An arginine projects from the middle of a helix, with two acidic residues a turn behind it and a pair of isoleucines a turn ahead. It marks the site of interest on a WYL domain-containing protein from a Chloroflexota bacterium, and the sequence used here may be just one domain of that protein.

The target reads: MPTIRSKADYEYCLLEILRDARGRVSRVQVYRDFERRYYSSVGGEERTGSSHGGTGPPKWQRGLDDAARRLIINRKVYAPDEDSLEIV

The starting binder, a nanobody, reads: QVQLQESGGGLVQAGGSLRLSCAASGYTISGSVVGWYRQAPGKEREFVAAIDRDGDTDYADSVKGRFTISRDNAKNTVYLQMNSLKPEDTAVYYCAAVIGSGFSRLYWGQGTQVTVSS

Predicted complex (target, then binder):
């Protein structure tokens, strides 16, 4: 897997996780599965915090959240509630 | 509270243009994904266009080249410029935004009617 850093990289990873799950996946499980599968491929900048001064959740979590939002609005992914995703 | 208010709909002849606006209150839309959907009578609501926090856009195939989504962050407003309108574009147009932390809630406006006469 090449280095994960672009919007397309995060969308690809998220869709693969959701396709493999064959159902509803919680936000926590998405992060856990991403970390298990892809963390070794995450670029160094994407491992740093997303808040001012490099604190807060890692940027790769924001990358996944933003990817989910784009896929929800494009109707490729469904969010039945605030904490779950499912492939359309 | 987050509210989305559409405006700019109306009656227009085929080949004409309209510009829809979606004004947001209670949240700054530059940090979210905002889109337009439409629903024609007897049909399911369908995706039209979206713009993300970075300004990247996406369009349904049926509107590519005719419709343009844009955002004015100073006015907290998203626009849909609709050119070369066809009778099949007749629908209620809805603004939608994915707002909140995590995977977030989809918020809907009230809708604005667009009618394209032949």
């Amino acid at each position: 897997m090449p280095t994960i850093r672009s919007k397309a990289d995060y969308e690809y990873c998220l869709l693969e996780i959701l396709r493999d799950a064959r159902g509803r996946v919680s936000r926590v499980q998405v992060y856990r599965d991403f970390e298990r599968r892809y963390y070794s491929s995450v670029g160094g900048e994407e491992r740093t915090g997303s808040s001012h001064g490099g604190t807060g959740p890692p940027k790769w979590q924001r990358g996944l959240d933003d990817a989910a939002r784009r896929l929800i609005i494009n109707r490729k992914v469904y969010a039945p509630d605030e904490d779950s995703l499912e492939i359309v | 509270q987050v509210q989305l208010q559409e405006s700019g709909g109306g009656l227009v002849q085929a080949g004409g243009s309209l510009r829809l606006s979606c004004a947001a209150s209670g949240y700054t839309i530059s940090g979210s994904v905002v889109g337009w959907y439409r629903q024609a009578p007897g049909k399911e609501r369908e995706f039209v266009a979206a713009i993300d926090r970075d300004g990247d856009t996406d369009y349904a195939d049926s509107v590519k080249g005719r419709f343009t989504i844009s955002r004015d962050n100073a006015k907290n407003t998203v626009y849909l410029q609709m050119n070369s309108l066809k009778p099949e574009d007749t629908a209620v147009y809805y603004c939608a935004a994915v707002i909140g932390s995590g995977f977030s809630r989809l918020y809907w406006g009230q809708g604005t009617q667009v009618t394209v006469s032949s």

Numbering runs sequentially along each chain and follows no antibody scheme. All structures are predictions, and each verdict on binding is computed from them, not measured.

The target's site combines helical residues, including Lys7, Arg27 and much of the stretch from Asp65 to Asn74, with loop residues Arg75 and Glu82 to Leu85. Each step changes the parent sequence, meaning the best design so far, and is judged against it. The starting nanobody cannot be placed on the target with confidence, so it offers no reliable contacts to reason from.

The first change, F103Y in CDR3, is predicted to be neutral. It adds a hydroxyl to the aromatic ring, but the binder's position is uncertain with either residue. The parent sequence stays as it is.

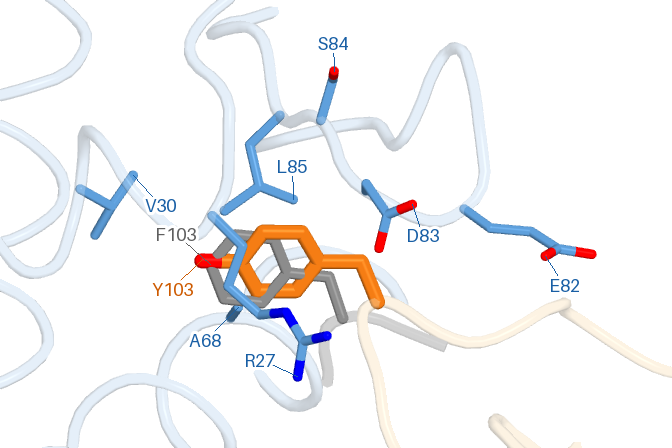
F103Y with target Arg27, Val30, Ala68 and Glu82 to Leu85; in close-ups the old side chain is gray, the new one orange and the target's residues blue. Dashes in these pictures mark polar contacts in a single prediction; the text goes by what most predictions agree on, which may be fewer bonds.

G35L + R53I + D58E, spanning CDR1 and CDR2, underperforms in silico and is dropped. It puts bulk where there was a glycine, removes a positive charge and lengthens an acid. With no dependable model of the complex, the loss cannot be assigned to any one of them.

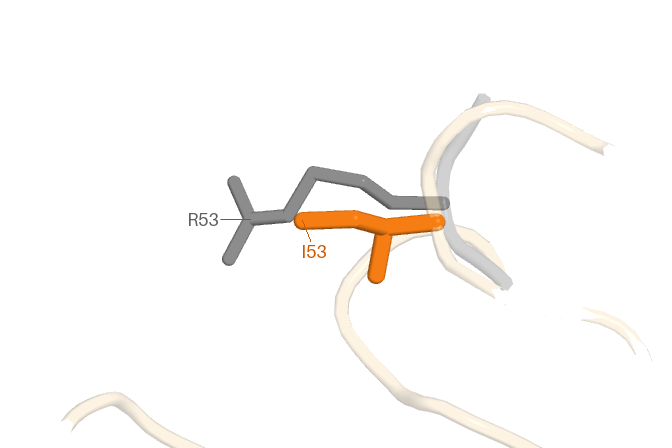
R53I, with the old binder laid onto the new pose and no target residue near enough to draw.

D58E alone is expected to bind about as well as the parent sequence. This model does show a contact, a hydrogen bond from the longer CDR2 acid to the target's Asn74, but it brings no overall gain and the change is not kept. The result suggests that the preceding loss involved G35L or R53I.

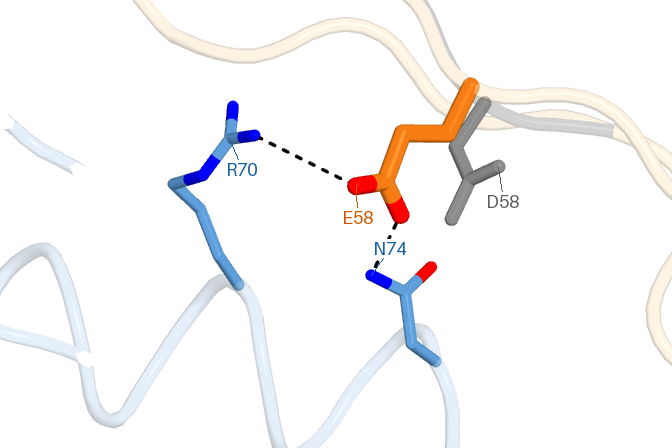
D58E with target Arg70 and Asn74.

With D52L, also in CDR2, the nanobody is predicted to bind more weakly. Leucine is roughly the shape of aspartate without its charge, so the carboxylate may matter here, although neither complex is certain enough to show a partner. Asp52 stays.

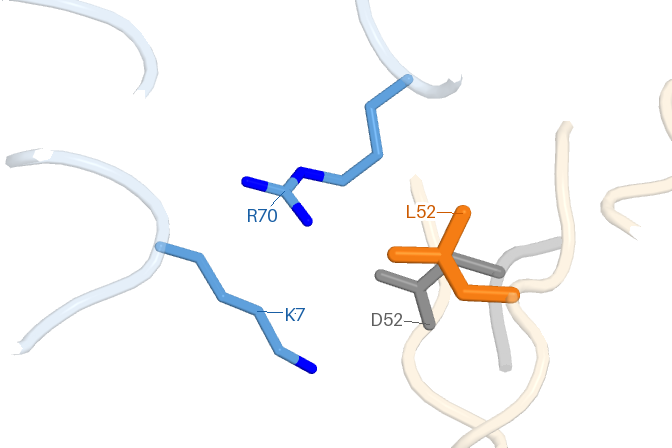
D52L with target Lys7 and Arg70.

Back in CDR3, F103I makes no appreciable difference in silico. Trading the flat ring for a branched aliphatic side chain leaves the docking unresolved, and the binder keeps Phe103.

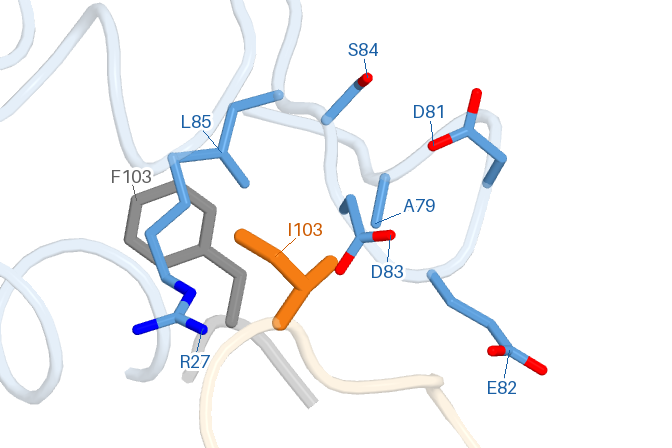
F103I with target Arg27, Ala79 and Asp81 to Leu85.

Next door, G102E is predicted to be neutral and is set aside. A glutamate adds charge and restricts a flexible backbone, yet the nanobody still finds no definite position.

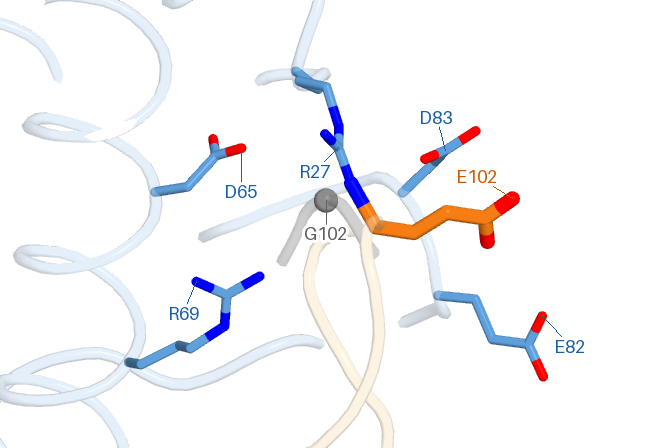
G102E with target Arg27, Asp65, Arg69, Glu82 and Asp83.

R105K is expected to be neither a stronger nor a weaker binder. This conservative CDR3 change retains the positive charge and leaves the interface just as ill-defined. It is not adopted.

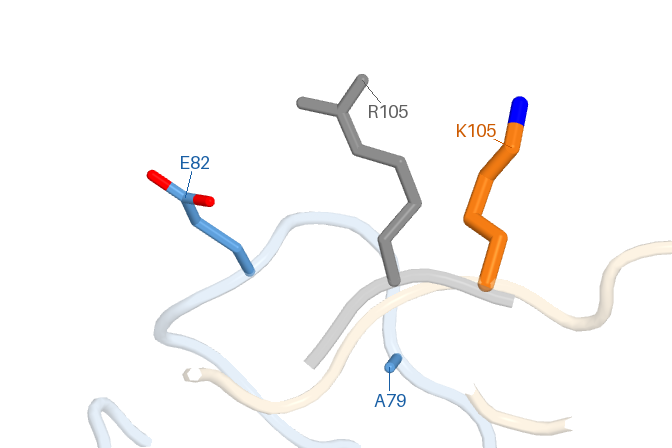
R105K with target Ala79 and Glu82.

G100D is predicted to be deleterious, so the binder's Gly100 remains. CDR3 may need glycine's small size or backbone freedom here, or may tolerate an acid poorly. There are no trustworthy contacts to decide between these readings.

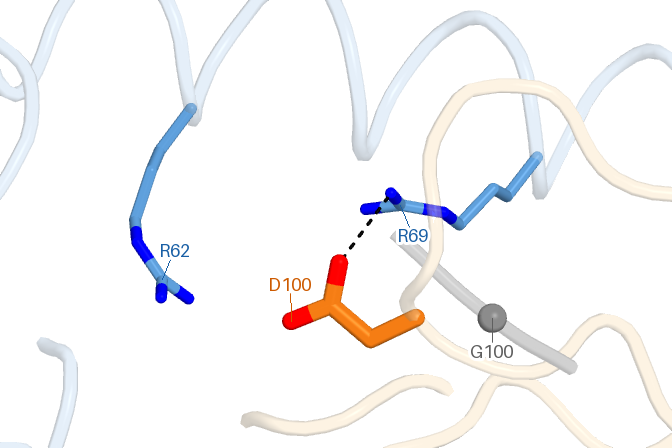
G100D with target Arg62 and Arg69.

R105S performs much like the parent sequence in silico and is not retained. Together with the lysine result, it suggests that the binder's charge at 105 counts for little while the complex is so poorly defined.

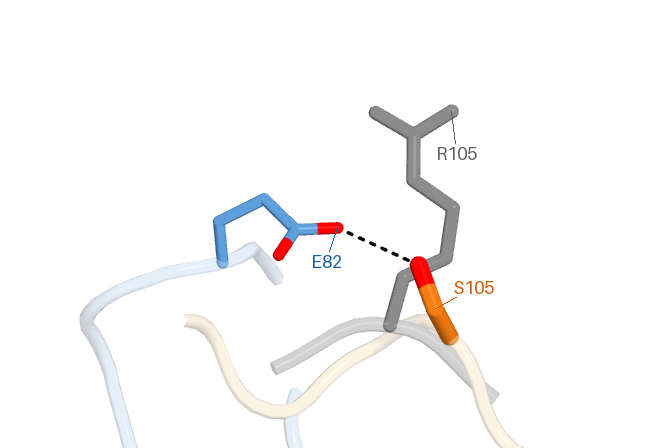
R105S with target Glu82.

D52W is expected to be a weaker binder and is discarded. Again no reliable complex emerges. A medium and a very large hydrophobic side chain have now both lost ground at this CDR2 position, which points to the missing aspartate as the common cause.

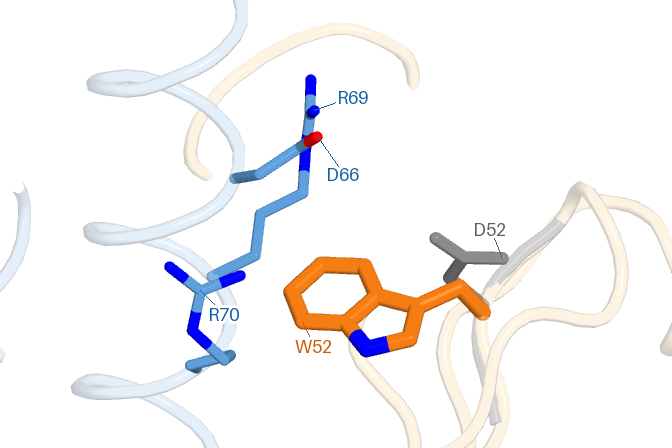
D52W with target Asp66, Arg69 and Arg70, the old binder laid onto the new pose.

At the adjacent position, R53L leaves predicted binding about where it was. The docking remains uncertain, but this nanobody evidently tolerates losing the charge at 53 better than the one at 52. The parent sequence keeps its arginine.

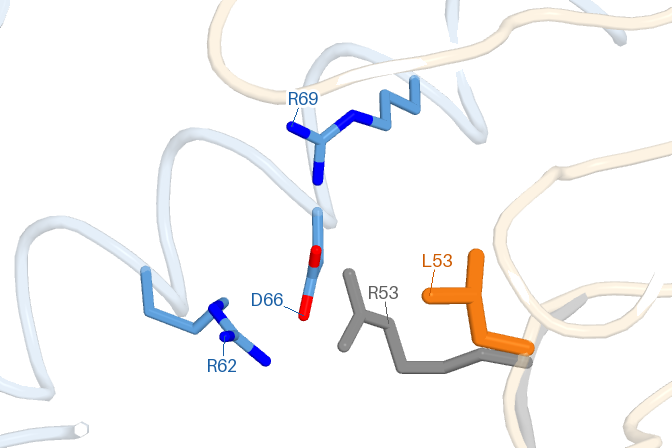
R53L with target Arg62, Asp66 and Arg69.

A96S, at the base of CDR3, is predicted to be neutral. One added hydroxyl does nothing to settle the binder on the target, and the change goes no further.

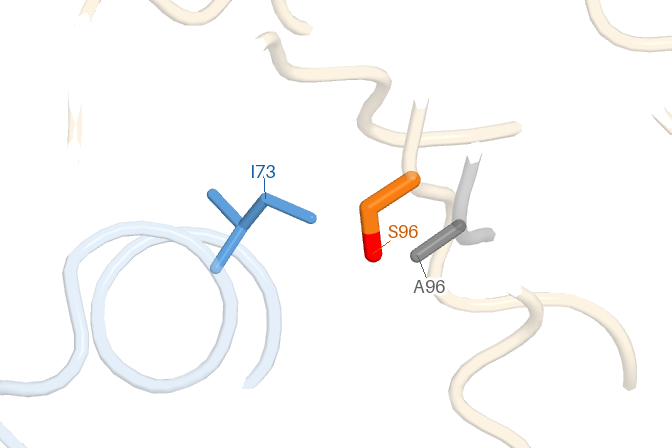
A96S with target Ile73.

The combination G35L + G102L + L106D is predicted to bind more weakly and is rejected. Two glycines in CDR1 and CDR3 become leucines, while a CDR3 leucine becomes an acid, and no convincing interface explains the effect. G35L is common to both losing combinations, which makes it a suspect, but it has not been tested alone.

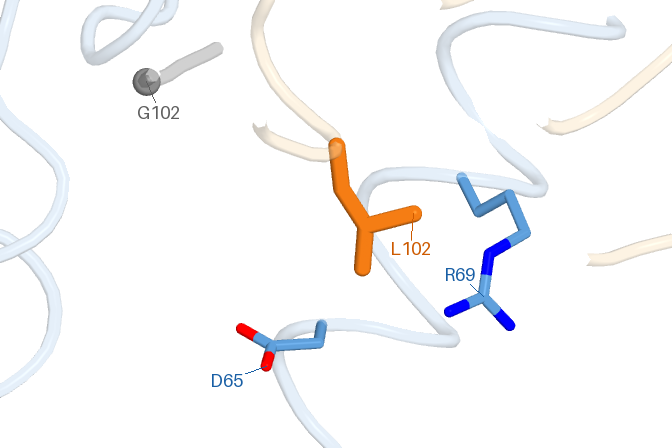
G102L with target Asp65 and Arg69, the old binder laid onto the new pose.

For S104L, the predicted effect is neutral. A larger, hydrophobic side chain in this part of CDR3 leaves the binder's placement in doubt, and Ser104 stays in the parent sequence.

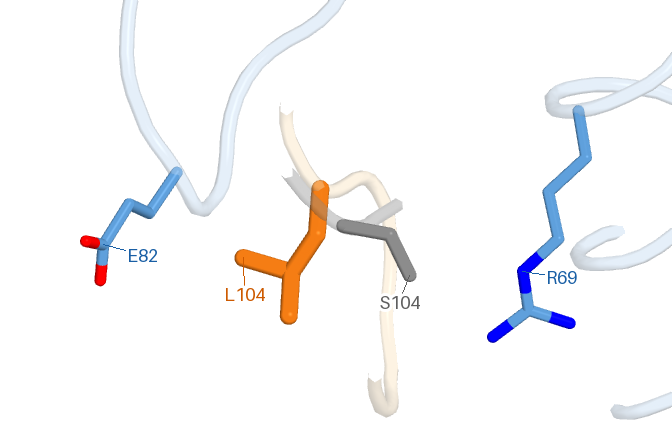
S104L with target Arg69 and Glu82.

L106F neither outperforms nor underperforms in silico. The CDR3 position remains hydrophobic and gains a ring, but no contact can be assigned with confidence. The change is left behind.

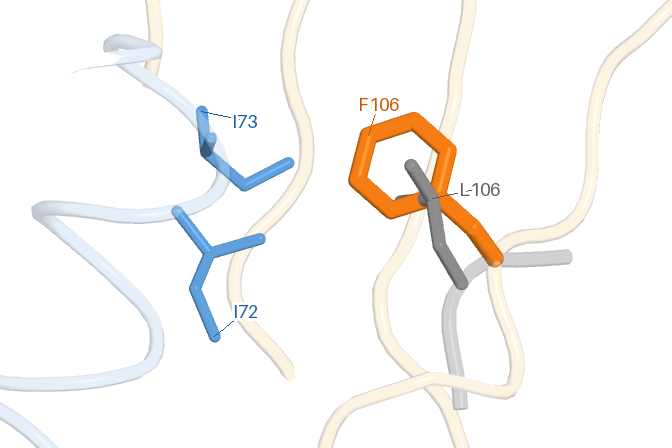
L106F with target Ile72 and Ile73.

A96R is expected to bind much as the parent sequence does, despite its long, charged side chain. As with serine at this position, the complex stays undefined and nothing is carried forward.

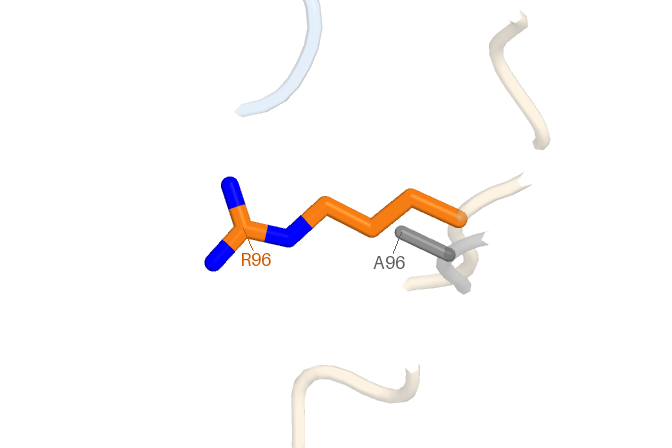
A96R, with no target residue close enough to be drawn.

D56F, in CDR2, outperforms the parent sequence in silico. The nanobody now has a credible position on the target, with Phe56 resting against the target's Lys7. One might expect an aspartate to suit a lysine, but lysine also has a long hydrocarbon stem that an aromatic ring can cover, and its charged tip can interact with the ring face. Such packing plausibly helps anchor CDR2, though there is no reliable earlier model to show what Asp56 was doing. D56F becomes part of the parent sequence.

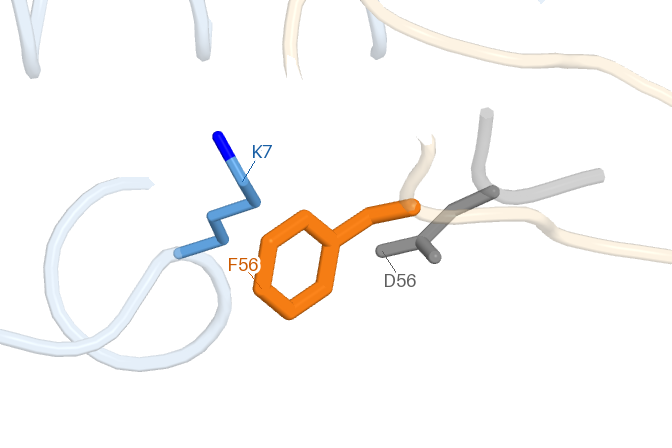
D56F with target Lys7.

On that background, S104G is predicted to bind much more tightly. The binder's Ser104 was packed against Asp81 and Glu82 in the target's loop, whereas Gly104 only grazes those two residues, along with Arg69, Ile72 and Ala79. The new interactions appear elsewhere. The binder's Ser101 hydrogen-bonds to target Glu82 through both backbone and side chain, and binder Ala50 meets target Ile73. The binder's Arg45 also loses an unfavorable proximity to the target's Arg75. In exchange, binder Tyr37 and Asp52 give up their packing on target Ile73 and Lys7, respectively.

The likely reading is that removing the side chain gives CDR3 room or flexibility to settle, and the rest of the nanobody shifts with it. Leucine brought no benefit at this position, which fits, although it was tried before Phe56 was present. S104G is carried forward.

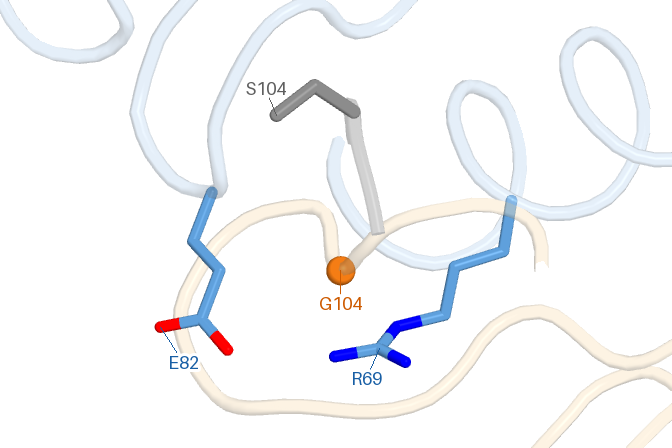
S104G with target Arg69 and Glu82, the old binder laid onto the new pose.

R53K + V98L + F103Y, one change in CDR2 and two in CDR3, is predicted to be beneficial and is adopted. The binder's Arg53 formed a salt bridge with target Asp66 but also lay near the like charge of Arg62. Lys53 keeps the bridge without that neighbor. Leu98 packs on the target's Arg69, Ile72 and Ile73 as Val98 did, although the backbone hydrogen bond to Arg69 is lost. Tyr103 preserves the phenylalanine's packing on target Arg27, Asp65, Ala68 and Leu85, and its main-chain hydrogen bond with Glu82. It leaves Val30 and adds packing on Ile72 and Glu82 to Ser84, a fairly polar stretch that may suit tyrosine.

Farther off, the binder's Arg45 backbone bonds to target Arg75, Phe47 packs on Ile73, and Asp58 bonds to Asn74. Binder Val33 loses target Arg70, Ala50 loses Ile73, and Ser101 loses its backbone bond to Glu82. Reduced repulsion and broader packing could both contribute, but no single change can take the credit. F103Y alone was neutral, albeit in the poorly placed starting design.

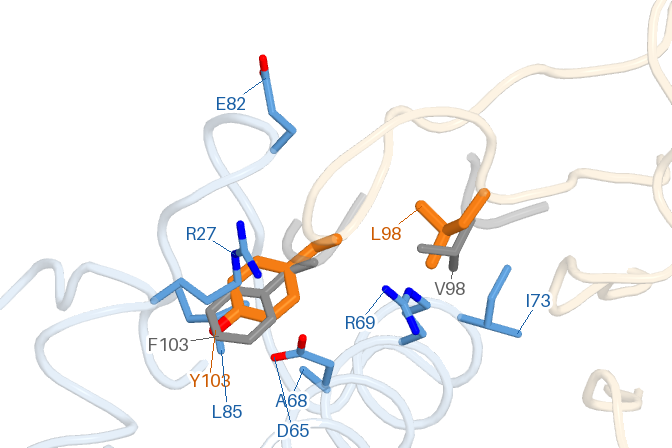
F103Y and V98L with target Arg27, Asp65, Ala68, Arg69, Ile73, Glu82 and Leu85.

The best design overall therefore carries R53K + D56F + V98L + F103Y + S104G. It is expected to be a far stronger binder than the starting nanobody, and its interface is modelled with confidence.

Its sequence is: QVQLQESGGGLVQAGGSLRLSCAASGYTISGSVVGWYRQAPGKEREFVAAIDKDGFTDYADSVKGRFTISRDNAKNTVYLQMNSLKPEDTAVYYCAALIGSGYGRLYWGQGTQVTVSS

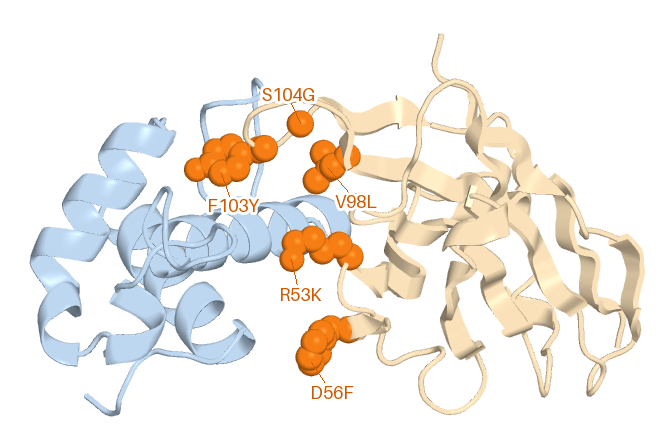
The whole final complex, with the target pale blue, the binder pale orange and side chains that differ from the start as orange spheres.

Against the target's Lys7 and Arg70, the predictions favor a CDR2 that combines acids with an aromatic ring. The binder's Asp52 forms salt bridges to both residues, Asp54 forms one to Lys7, and Phe56 packs on that same lysine. These bridges offer a likely reason why hydrophobic replacements at 52 fared poorly. A lysine at binder position 53 pairs with target Asp66 while avoiding Arg62, though the binder's Asp54 remains close to the like charge of Asp66.

Along the target's helix, the models favor hydrophobic cover. Binder Val33 and Leu98 lie on Arg69 and Ile73, with Leu98 also reaching Ile72, and framework Phe47 lies on Ile73 and Asn74. Hydrogen bonds surround this patch, running from the binder's Gly102 backbone to Arg69, from Tyr37 to the Ile73 backbone, from Asp58 to Asn74, and from the Arg45 backbone to Arg75.

In CDR3, the favored arrangement is an aromatic residue at 103, set between the target's helices and its Glu82 to Leu85 loop, followed by glycine at 104, the single change with a large predicted gain. The predictions argue against hydrophobic residues at binder position 52, aspartate at 100 and, more tentatively, leucine at 35. The neutral changes were all tested before the parent sequence had a well-defined interface, so they say little about what the finished one would tolerate.